Designing a nanobody against a putative quinol monooxygenase

The target is a putative quinol monooxygenase from Kiloniellaceae, or possibly one domain of it.

Target sequence: MLWISAGIEVQDHAEIERARTELEKLVAATQHEPDCFKFEILQNIEKPQCFTLWECWADADALKAHFETTHTKAYLALGLTEVNYIERLESCAGGAMEQAA

Starting nanobody: QVQLVESGGGSVQAGGSLRLSCAASGSTDLILVYGWFRQAPGKEREGVAALIIVLGRTYYADSVKGRFTVSLDNAKNTVYLQMNSLKPEDTALYYCAAQDYVFTGVSNPNVYQYWGQGTQVTVSA

Predicted starting complex, target first:
């Protein structure tokens, strides 16, 4: 499983409400992707222009497939947000226990 | 894992042209973005161009728009930077970068996962 923590930021302050609406649509559509195990978008309370994406995918191919979907491309084409950071993560417990069998 | 190897750097007179190449190897089918960066002595690394494969879009820094063109040869897993009408201000160490997560614009270097070691471009007056 591939876990992602990414920070995104709305570039134009006037677009924050629109970005929130479009991100909600992205979350809803992404739930239908077969290899998406988690896709949540959380707004920063103190910096409402900033959002955190919390994601879990079956593997790197599933993440690639997500970016190839019509709904993901449609969001990215709006140009509302830029990515500040991307962290690729694995479970501490899951990685250690896989070799016990 | 992805390895990136730049080539094509060198010295040229102002007004000249150079074509940089970046050969990608390894898990290249997962790459979604290629970027070109440059760093002049005493300056921070700056974005020059980006190719967003899945969107079919290219982005350029204002300082190079109309002079530089980024392209990809999928069969060779090689990205190119065609640099025309070169100026002394273009003198820098040029880096290729790649990423398997999509973002737009000429992004900051911190979001790129894979980097080449760089190729020097020197433009004399």
């Amino acid at each position: 499983m591939l876990w992602i923590s990414a920070g995104i930021e709305v570039q134009d302050h006037a677009e924050i409400e629109r970005a929130r609406t479009e991100l909600e649509k992205l979350v809803a559509a992404t739930q239908h992707e077969p290899d998406c195990f988690k896709f949540e978008i959380l707004q920063n309370i103190e910096k409402p222009q900033c959002f955190t994406l919390w994601e879990c995918w079956a593997d790197a191919d599933a993440l690639k497939a997500h970016f190839e979907t019509t709904h993901t491309k449609a969001y990215l084409a709006l140009g509302l947000t830029e990515v500040n950071y991307i962290e690729r993560l694995e479970s501490c417990a899951g990685g250690a226990m896989e070799q016990a069998a | 894992q992805v390895q990136l190897v730049e080539s094509g750097g060198g010295s040229v007179q102002a007004g000249g042209s150079l074509r940089l190449s970046c050969a990608a190897s390894g898990s290249t089918d997962l790459i979604l973005v290629y970027g070109w960066f440059r760093q002049a002595p005493g300056k921070e690394r700056e974005g020059v161009a980006a190719l967003i494969i899945v969107l079919g879009r290219t982005y350029y820094a204002d300082s190079v728009k109309g002079r530089f063109t980024v392209s990809l040869d999928n069969a060779k897993n090689t990205v190119y930077l065609q640099m025309n009408s070169l100026k002394p201000e273009d003198t820098a160490l040029y880096y290729c970068a790649a990423q398997d997560y999509v973002f737009t614009g000429v992004s900051n270097p911190n979001v790129y996962q894979y980097w080449g070691q760089g190729t020097q471009v020197t433009v004399s007056a």

The target's site spans helices, including Ala60 to Ala77, and strands bearing Ile4, Glu55 and Val83 to Arg88. Numbering is sequential along each chain. Mutations are always in the nanobody, and their contact partners are marked as the target's. All structures and binding outcomes here are computed, and none has been tested experimentally.

1. Problem: Would I regret ordering leucine in place of Tyr101, in CDR3? Solution: Probably; predicted binding is far worse. Tyrosine packs against target Ile4, Leu63, Phe67 and Ile86 and hydrogen-bonds to target Glu55. Leucine has neither ring nor hydroxyl, which may explain why no reliable binding arrangement emerges.

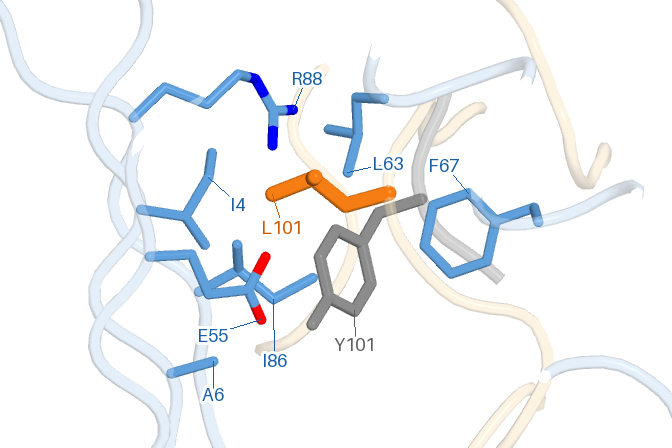
Leucine (orange) in place of Tyr101 (gray), with target residues (blue) including Glu55 and Phe67. In every panel, a dashed line is a polar contact in that particular model; the description keeps to bonds found in a majority of the models.

2. Problem: Does glycine in place of Leu30, in CDR1, make a better binder? Solution: No, a far worse one is predicted. Leucine rests on target Ala60, while the glycine design has no dependable placement. Lost packing or a floppier loop could be responsible.

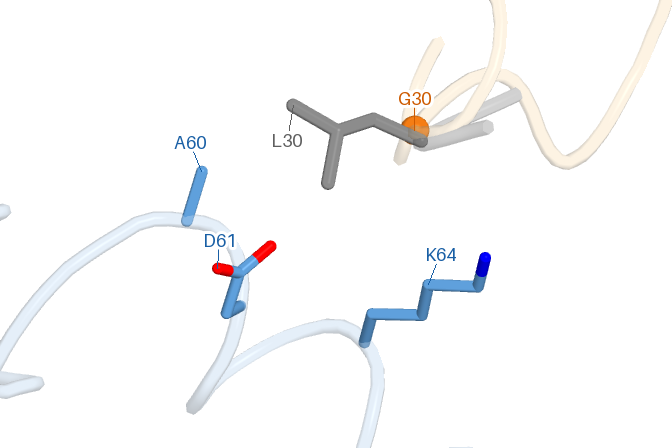
Glycine in place of Leu30, with target Ala60, Asp61 and Lys64.

3. Problem: Up, down or flat: binding with phenylalanine in place of Gln99, in CDR3? Solution: Down, as modelled. Glutamine hydrogen-bonds to target Arg88, which the ring only grazes. Binder Phe103 gains packing against target Ile8, Leu53 and Phe67, apparently without compensating.

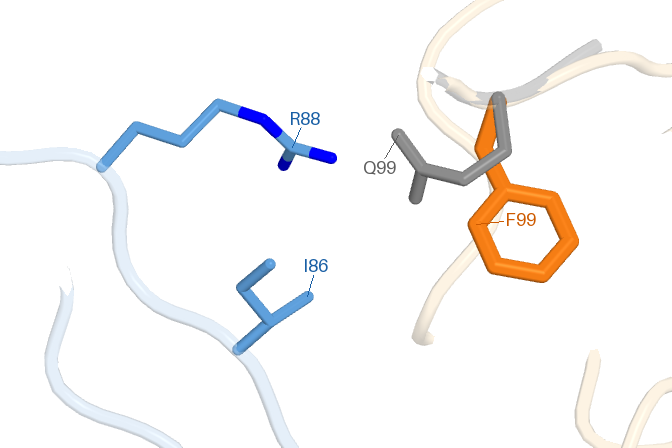
Phenylalanine in place of Gln99, with target Ile86 and Arg88.

4. Problem: Does a CDR3 with tryptophan in place of Tyr101 and threonine in place of Val102 outperform the current lead? Solution: No, it is predicted to underperform badly, with no reliable docking. Tryptophan may crowd tyrosine's pocket, and threonine adds polarity where valine meets target Phe67 and Leu76. Their effects cannot be separated.

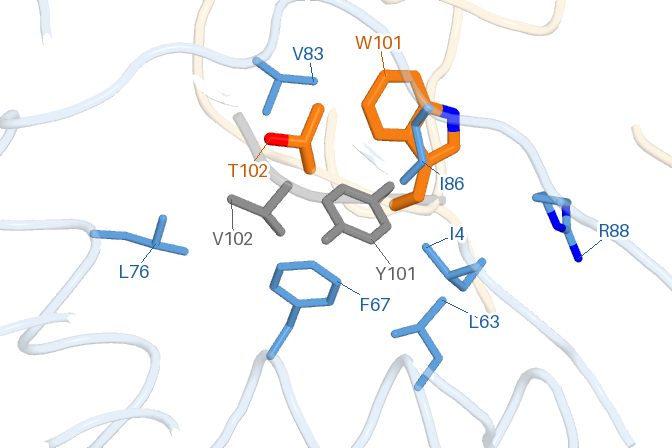
Tryptophan and threonine in place of Tyr101 and Val102, with target Phe67, Leu76 and Ile86.

5. Problem: Would you expect phenylalanine in place of Val111, in CDR3, to loosen the hold? Solution: Yes, the modelled hold loosens. Valine lies against target Val83 and Tyr85, and phenylalanine also reaches target Asn84 and Ile86. The wider contact does not explain the decline, though the ring may be too bulky.

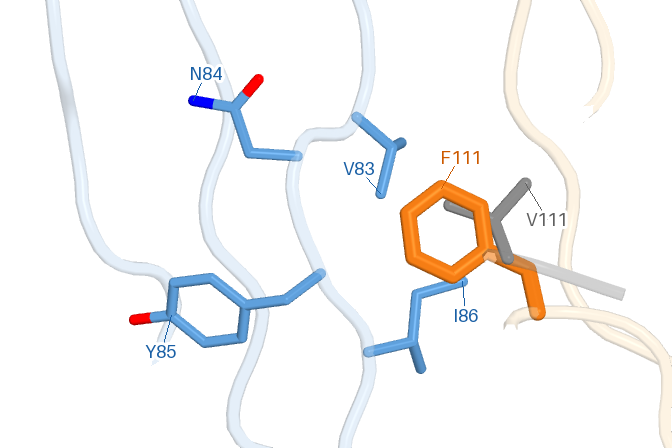
Phenylalanine in place of Val111, with target Val83 through Ile86.

6. Problem: What do glutamine in place of Asp100 and aspartate in place of Gln113, both in CDR3, do to the interaction? Solution: They are predicted to loosen it greatly, leaving the complex uncertain. Asp100 forms a salt bridge with target Arg88 and Gln113 hydrogen-bonds to it, so disturbing both partners may be too much.

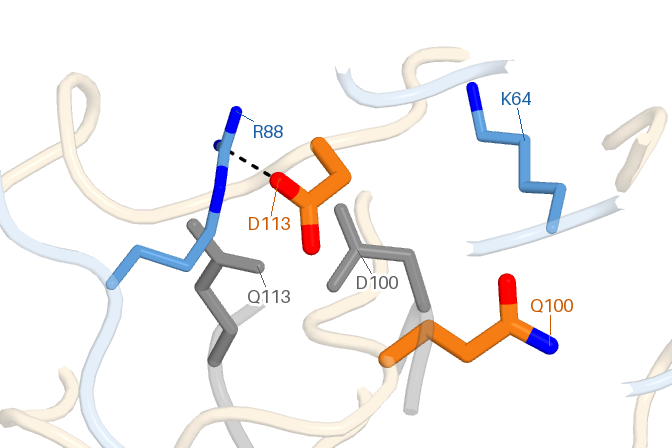
Glutamine and aspartate in place of Asp100 and Gln113, with target Lys64 and Arg88.

7. Problem: Would I regret ordering glutamine in place of Leu32 (CDR1) with lysine in place of Ile53 (CDR2)? Solution: No, predicted binding improves, and this becomes the current lead. Position 32 keeps its packing with target Phe67 but not Lys64, while neither residue at 53 makes lasting contact. Binder Leu30 gains target Lys64, and binder Gln99 gains target Ile86. However, Asp100's salt bridge and binder Asp29's backbone hydrogen bond to target Lys64 disappear. Neither mutation can be credited alone.

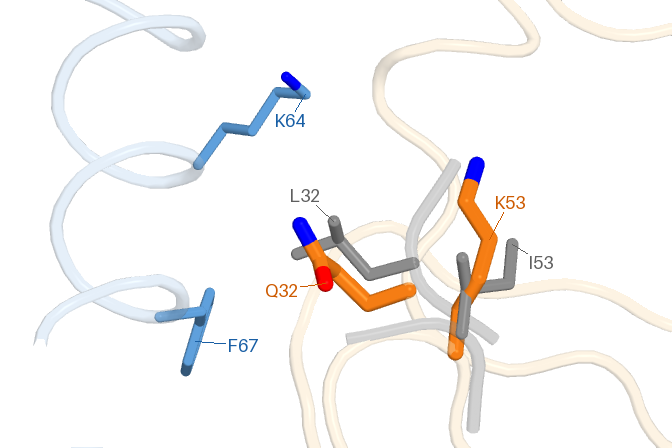
Glutamine and lysine in place of Leu32 and Ile53, with target Lys64 and Phe67.

8. Problem: Does leucine in place of Arg57, in CDR2, make a better binder? Solution: No, predicted binding is about the same. Arginine touches target Ala77 and hydrogen-bonds to its backbone. Leucine keeps neither contact, suggesting both are dispensable.

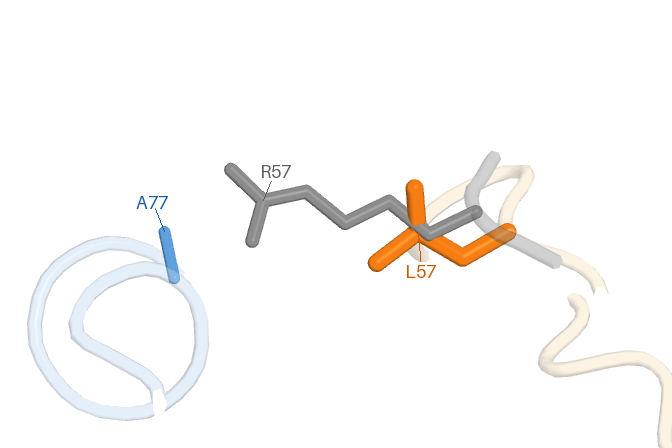
Leucine in place of Arg57, with target Ala77.

9. Problem: Up, down or flat: binding with phenylalanine in place of Leu30 and arginine in place of Tyr101? Solution: Far down in the prediction, with no trustworthy placement. Leu30's fit against target Ala60 and Lys64 may suffer, and arginine brings charge to tyrosine's largely nonpolar pocket. Either could contribute.

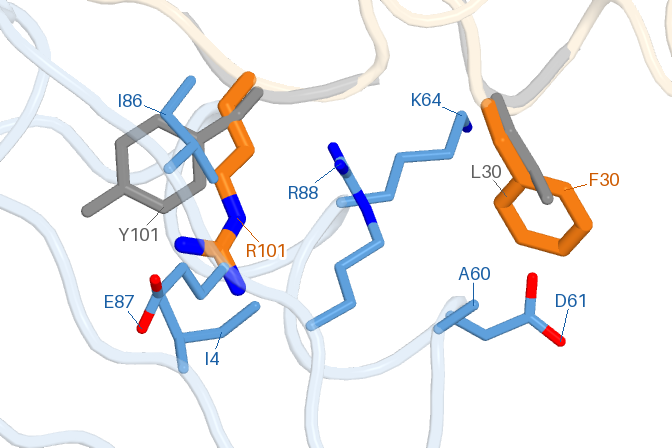
Phenylalanine and arginine in place of Leu30 and Tyr101, overlaid on the earlier pose, with target Ala60, Lys64 and Ile86.

10. Problem: Does a design with glycine in place of Leu30 and alanine in place of Gln32 outperform the current lead? Solution: No, its computed binding is far weaker. Position 30 loses target Ala60 and Lys64, and position 32 loses target Phe67. Design 2 suggests the glycine could suffice to cause this.

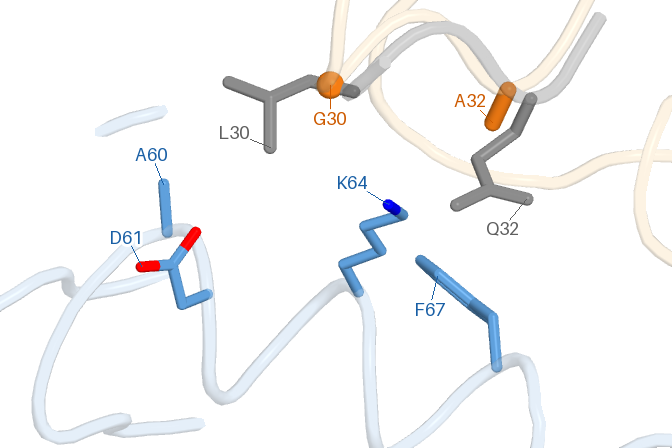
Glycine and alanine in place of Leu30 and Gln32, with target Ala60, Lys64 and Phe67.

11. Problem: Would you expect serine in place of Gln99 to loosen the hold? Solution: No, the predicted hold tightens, and serine joins the current lead. Glutamine's packing with target Ile86 and hydrogen bond to target Arg88 go, as does binder Gln32's packing with target Phe67. In exchange, binder Asp100 regains its salt bridge and binder Phe103 meets target Ile86. A small residue may let its neighbors settle better.

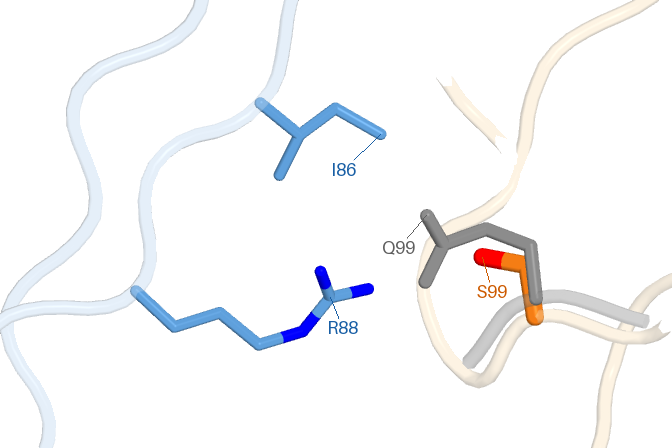
Serine in place of Gln99, with target Ile86 and Arg88.

12. Problem: What does lysine in place of Arg57 do to the interaction? Solution: Nothing notable; the modelled interaction holds. Lysine keeps the charge but loses the contacts with target Ala77, again suggesting they matter little.

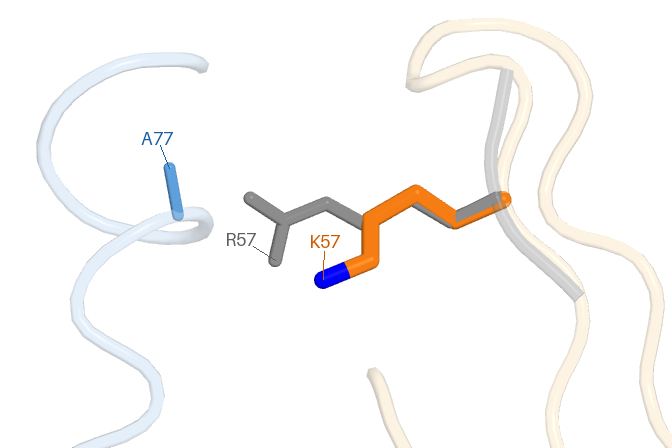
Lysine in place of Arg57, with target Ala77.

13. Problem: Would I regret ordering proline in place of Arg57? Solution: Probably; predicted binding worsens. Contact with target Ala77 goes, and binder Leu30 leaves target Asp61, although binder Ser107 and Asn108 gain hydrogen bonds. Since leucine and lysine give up the same alanine harmlessly, proline's backbone constraint is the likelier cause.

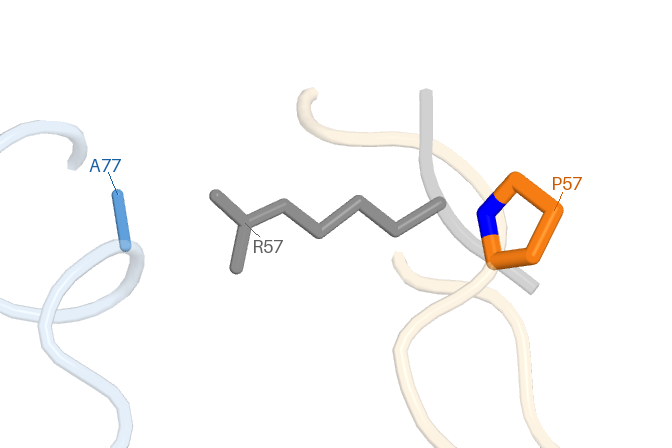
Proline in place of Arg57, with target Ala77.

14. Problem: Does aspartate in place of Tyr101 make a better binder? Solution: No, a worse one is expected. Aspartate still touches target Ile86 and takes over binder Asp100's salt bridge with target Arg88. Losing tyrosine's other packing and its hydrogen bond to target Glu55 probably accounts for the decline.

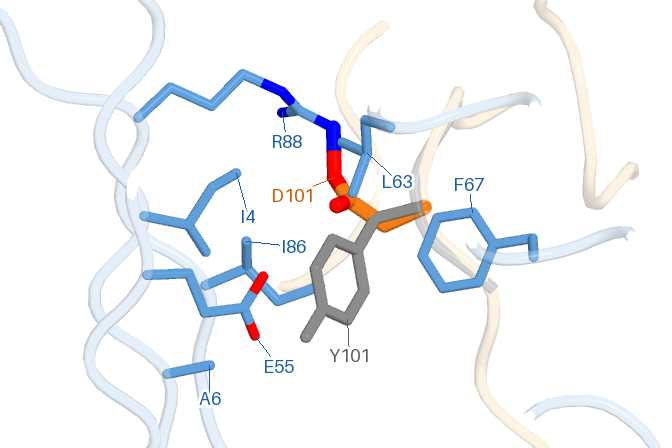
Aspartate in place of Tyr101, with target Glu55, Ile86 and Arg88.

15. Problem: Up, down or flat: binding with tyrosine in place of Asn108 and phenylalanine in place of Val111, both in CDR3? Solution: Down, as computed. Asparagine brushes target Val83 and Asn84, whereas tyrosine finds no stable partner. Phenylalanine extends valine's reach to target Tyr85 and Ile86, while binder Leu55 loses target Lys73. The result echoes design 5, though tyrosine may contribute.

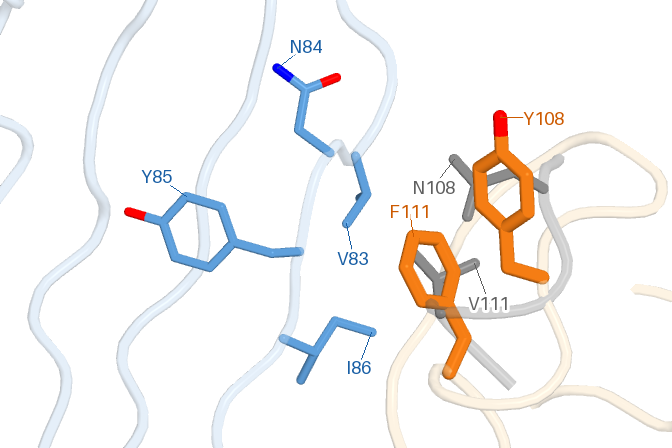
Tyrosine and phenylalanine in place of Asn108 and Val111, with target Val83 through Ile86.

16. Problem: Does a design with asparagine in place of Ser99 outperform the current lead? Solution: No, it is predicted to underperform. Asparagine hydrogen-bonds to target Arg88, which serine only skims, but binder Gln113 loses its own bond there and binder Phe103 leaves target Ile86. A larger residue again seems to cost its neighbors.

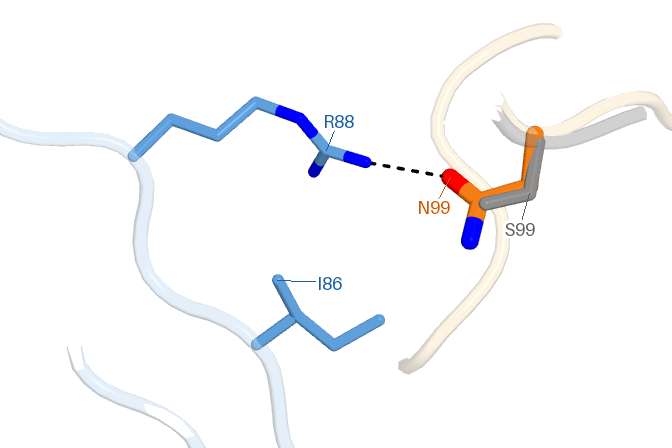
Asparagine in place of Ser99, with target Ile86 and Arg88.

17. Problem: Would you expect asparagine in place of Leu55 (CDR2) and aspartate in place of Ser107 (CDR3) to loosen the hold? Solution: Yes, the predicted hold loosens greatly, and no convincing complex emerges. Leucine lies against target Lys73 and Leu76, while serine hardly reaches target Val83. Lost nonpolar packing is a plausible cause, but so is the added charge.

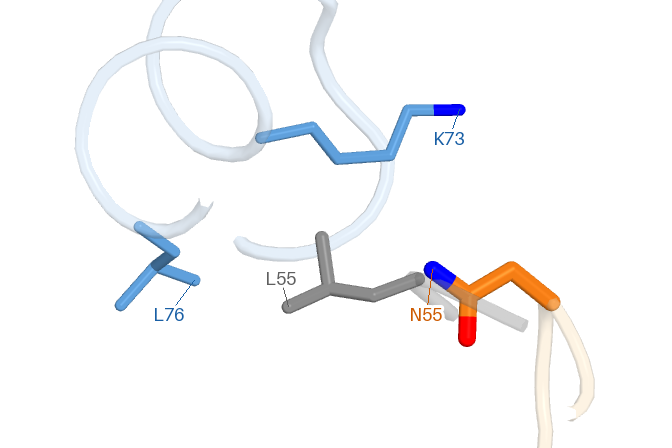
Asparagine in place of Leu55, overlaid on the earlier pose, with target Lys73 and Leu76.

18. Problem: What do glutamate in place of Asp29 (CDR1) and arginine in place of Tyr101 do to the interaction? Solution: They loosen the modelled interaction greatly, leaving its geometry unresolved. Glutamate retains the negative charge that sits near target Asp61, and arginine removes the pocket-filling ring. Other designs point toward the tyrosine's loss, though arginine is never tested alone.

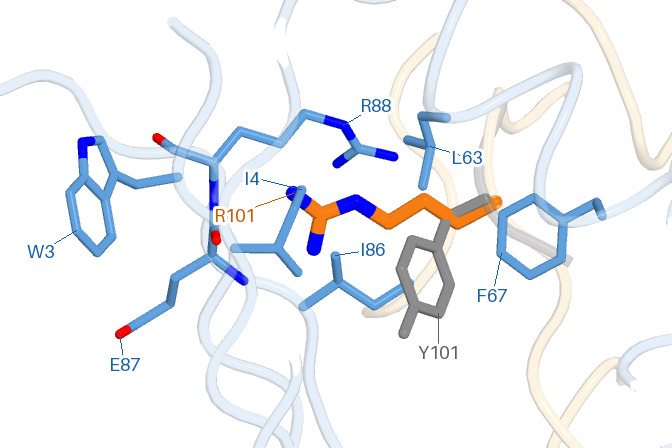
Arginine in place of Tyr101, overlaid on the earlier pose, with target Ile4, Leu63 and Phe67.

19. Problem: Would I regret ordering leucine in place of Gln32 with lysine in place of Arg57? Solution: Not really; predicted binding is about unchanged, and the current lead stays. Leucine packs against target Lys64 and Phe67, which glutamine only brushes, and binder Asp29 regains its backbone hydrogen bond. Lysine loses target Ala77. Since lysine alone is neutral, either residue seems acceptable at 32.

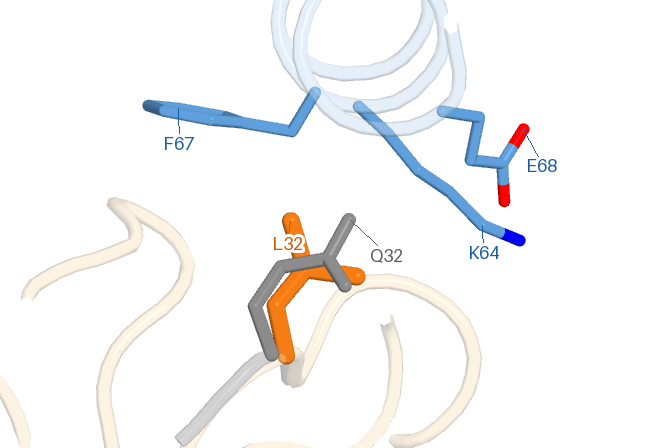
Leucine in place of Gln32, with target Lys64, Phe67 and Glu68.

Design 11 is the best overall, carrying glutamine in place of Leu32, lysine in place of Ile53 and serine in place of Gln99. It is predicted to bind far better than the start, with a confidently modelled interface.

Final sequence: QVQLVESGGGSVQAGGSLRLSCAASGSTDLIQVYGWFRQAPGKEREGVAALIKVLGRTYYADSVKGRFTVSLDNAKNTVYLQMNSLKPEDTALYYCAASDYVFTGVSNPNVYQYWGQGTQVTVSA

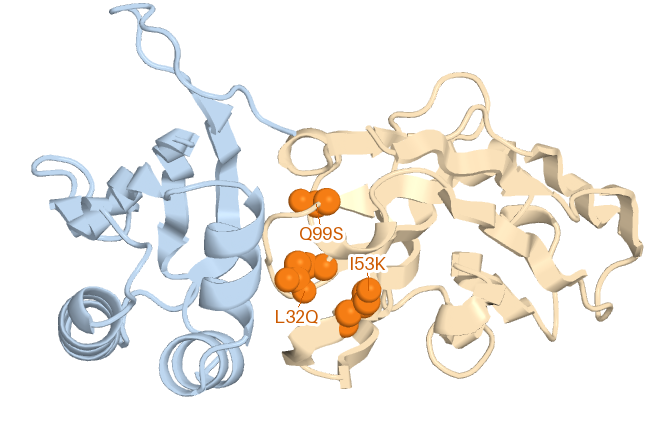
The final complex, with the target pale blue, the nanobody pale orange and its mutated side chains as orange spheres.

The predictions favor a binder anchored by Tyr101, whose ring meets a nonpolar pocket while it hydrogen-bonds to target Glu55. Binder Val102 and Phe103 extend that packing, and binder Asp100 and Gln113 supply charged and polar partners for target Arg88. They also favor keeping leucines at binder positions 30 and 55 against the helices, a small serine at 99 and a compact valine at 111. Position 32 accepts leucine or glutamine, and 57 accepts arginine, lysine or leucine. They argue against replacing Tyr101, and against glycine at 30, proline at 57, phenylalanine at 111 and larger residues at 99, even where these add contacts.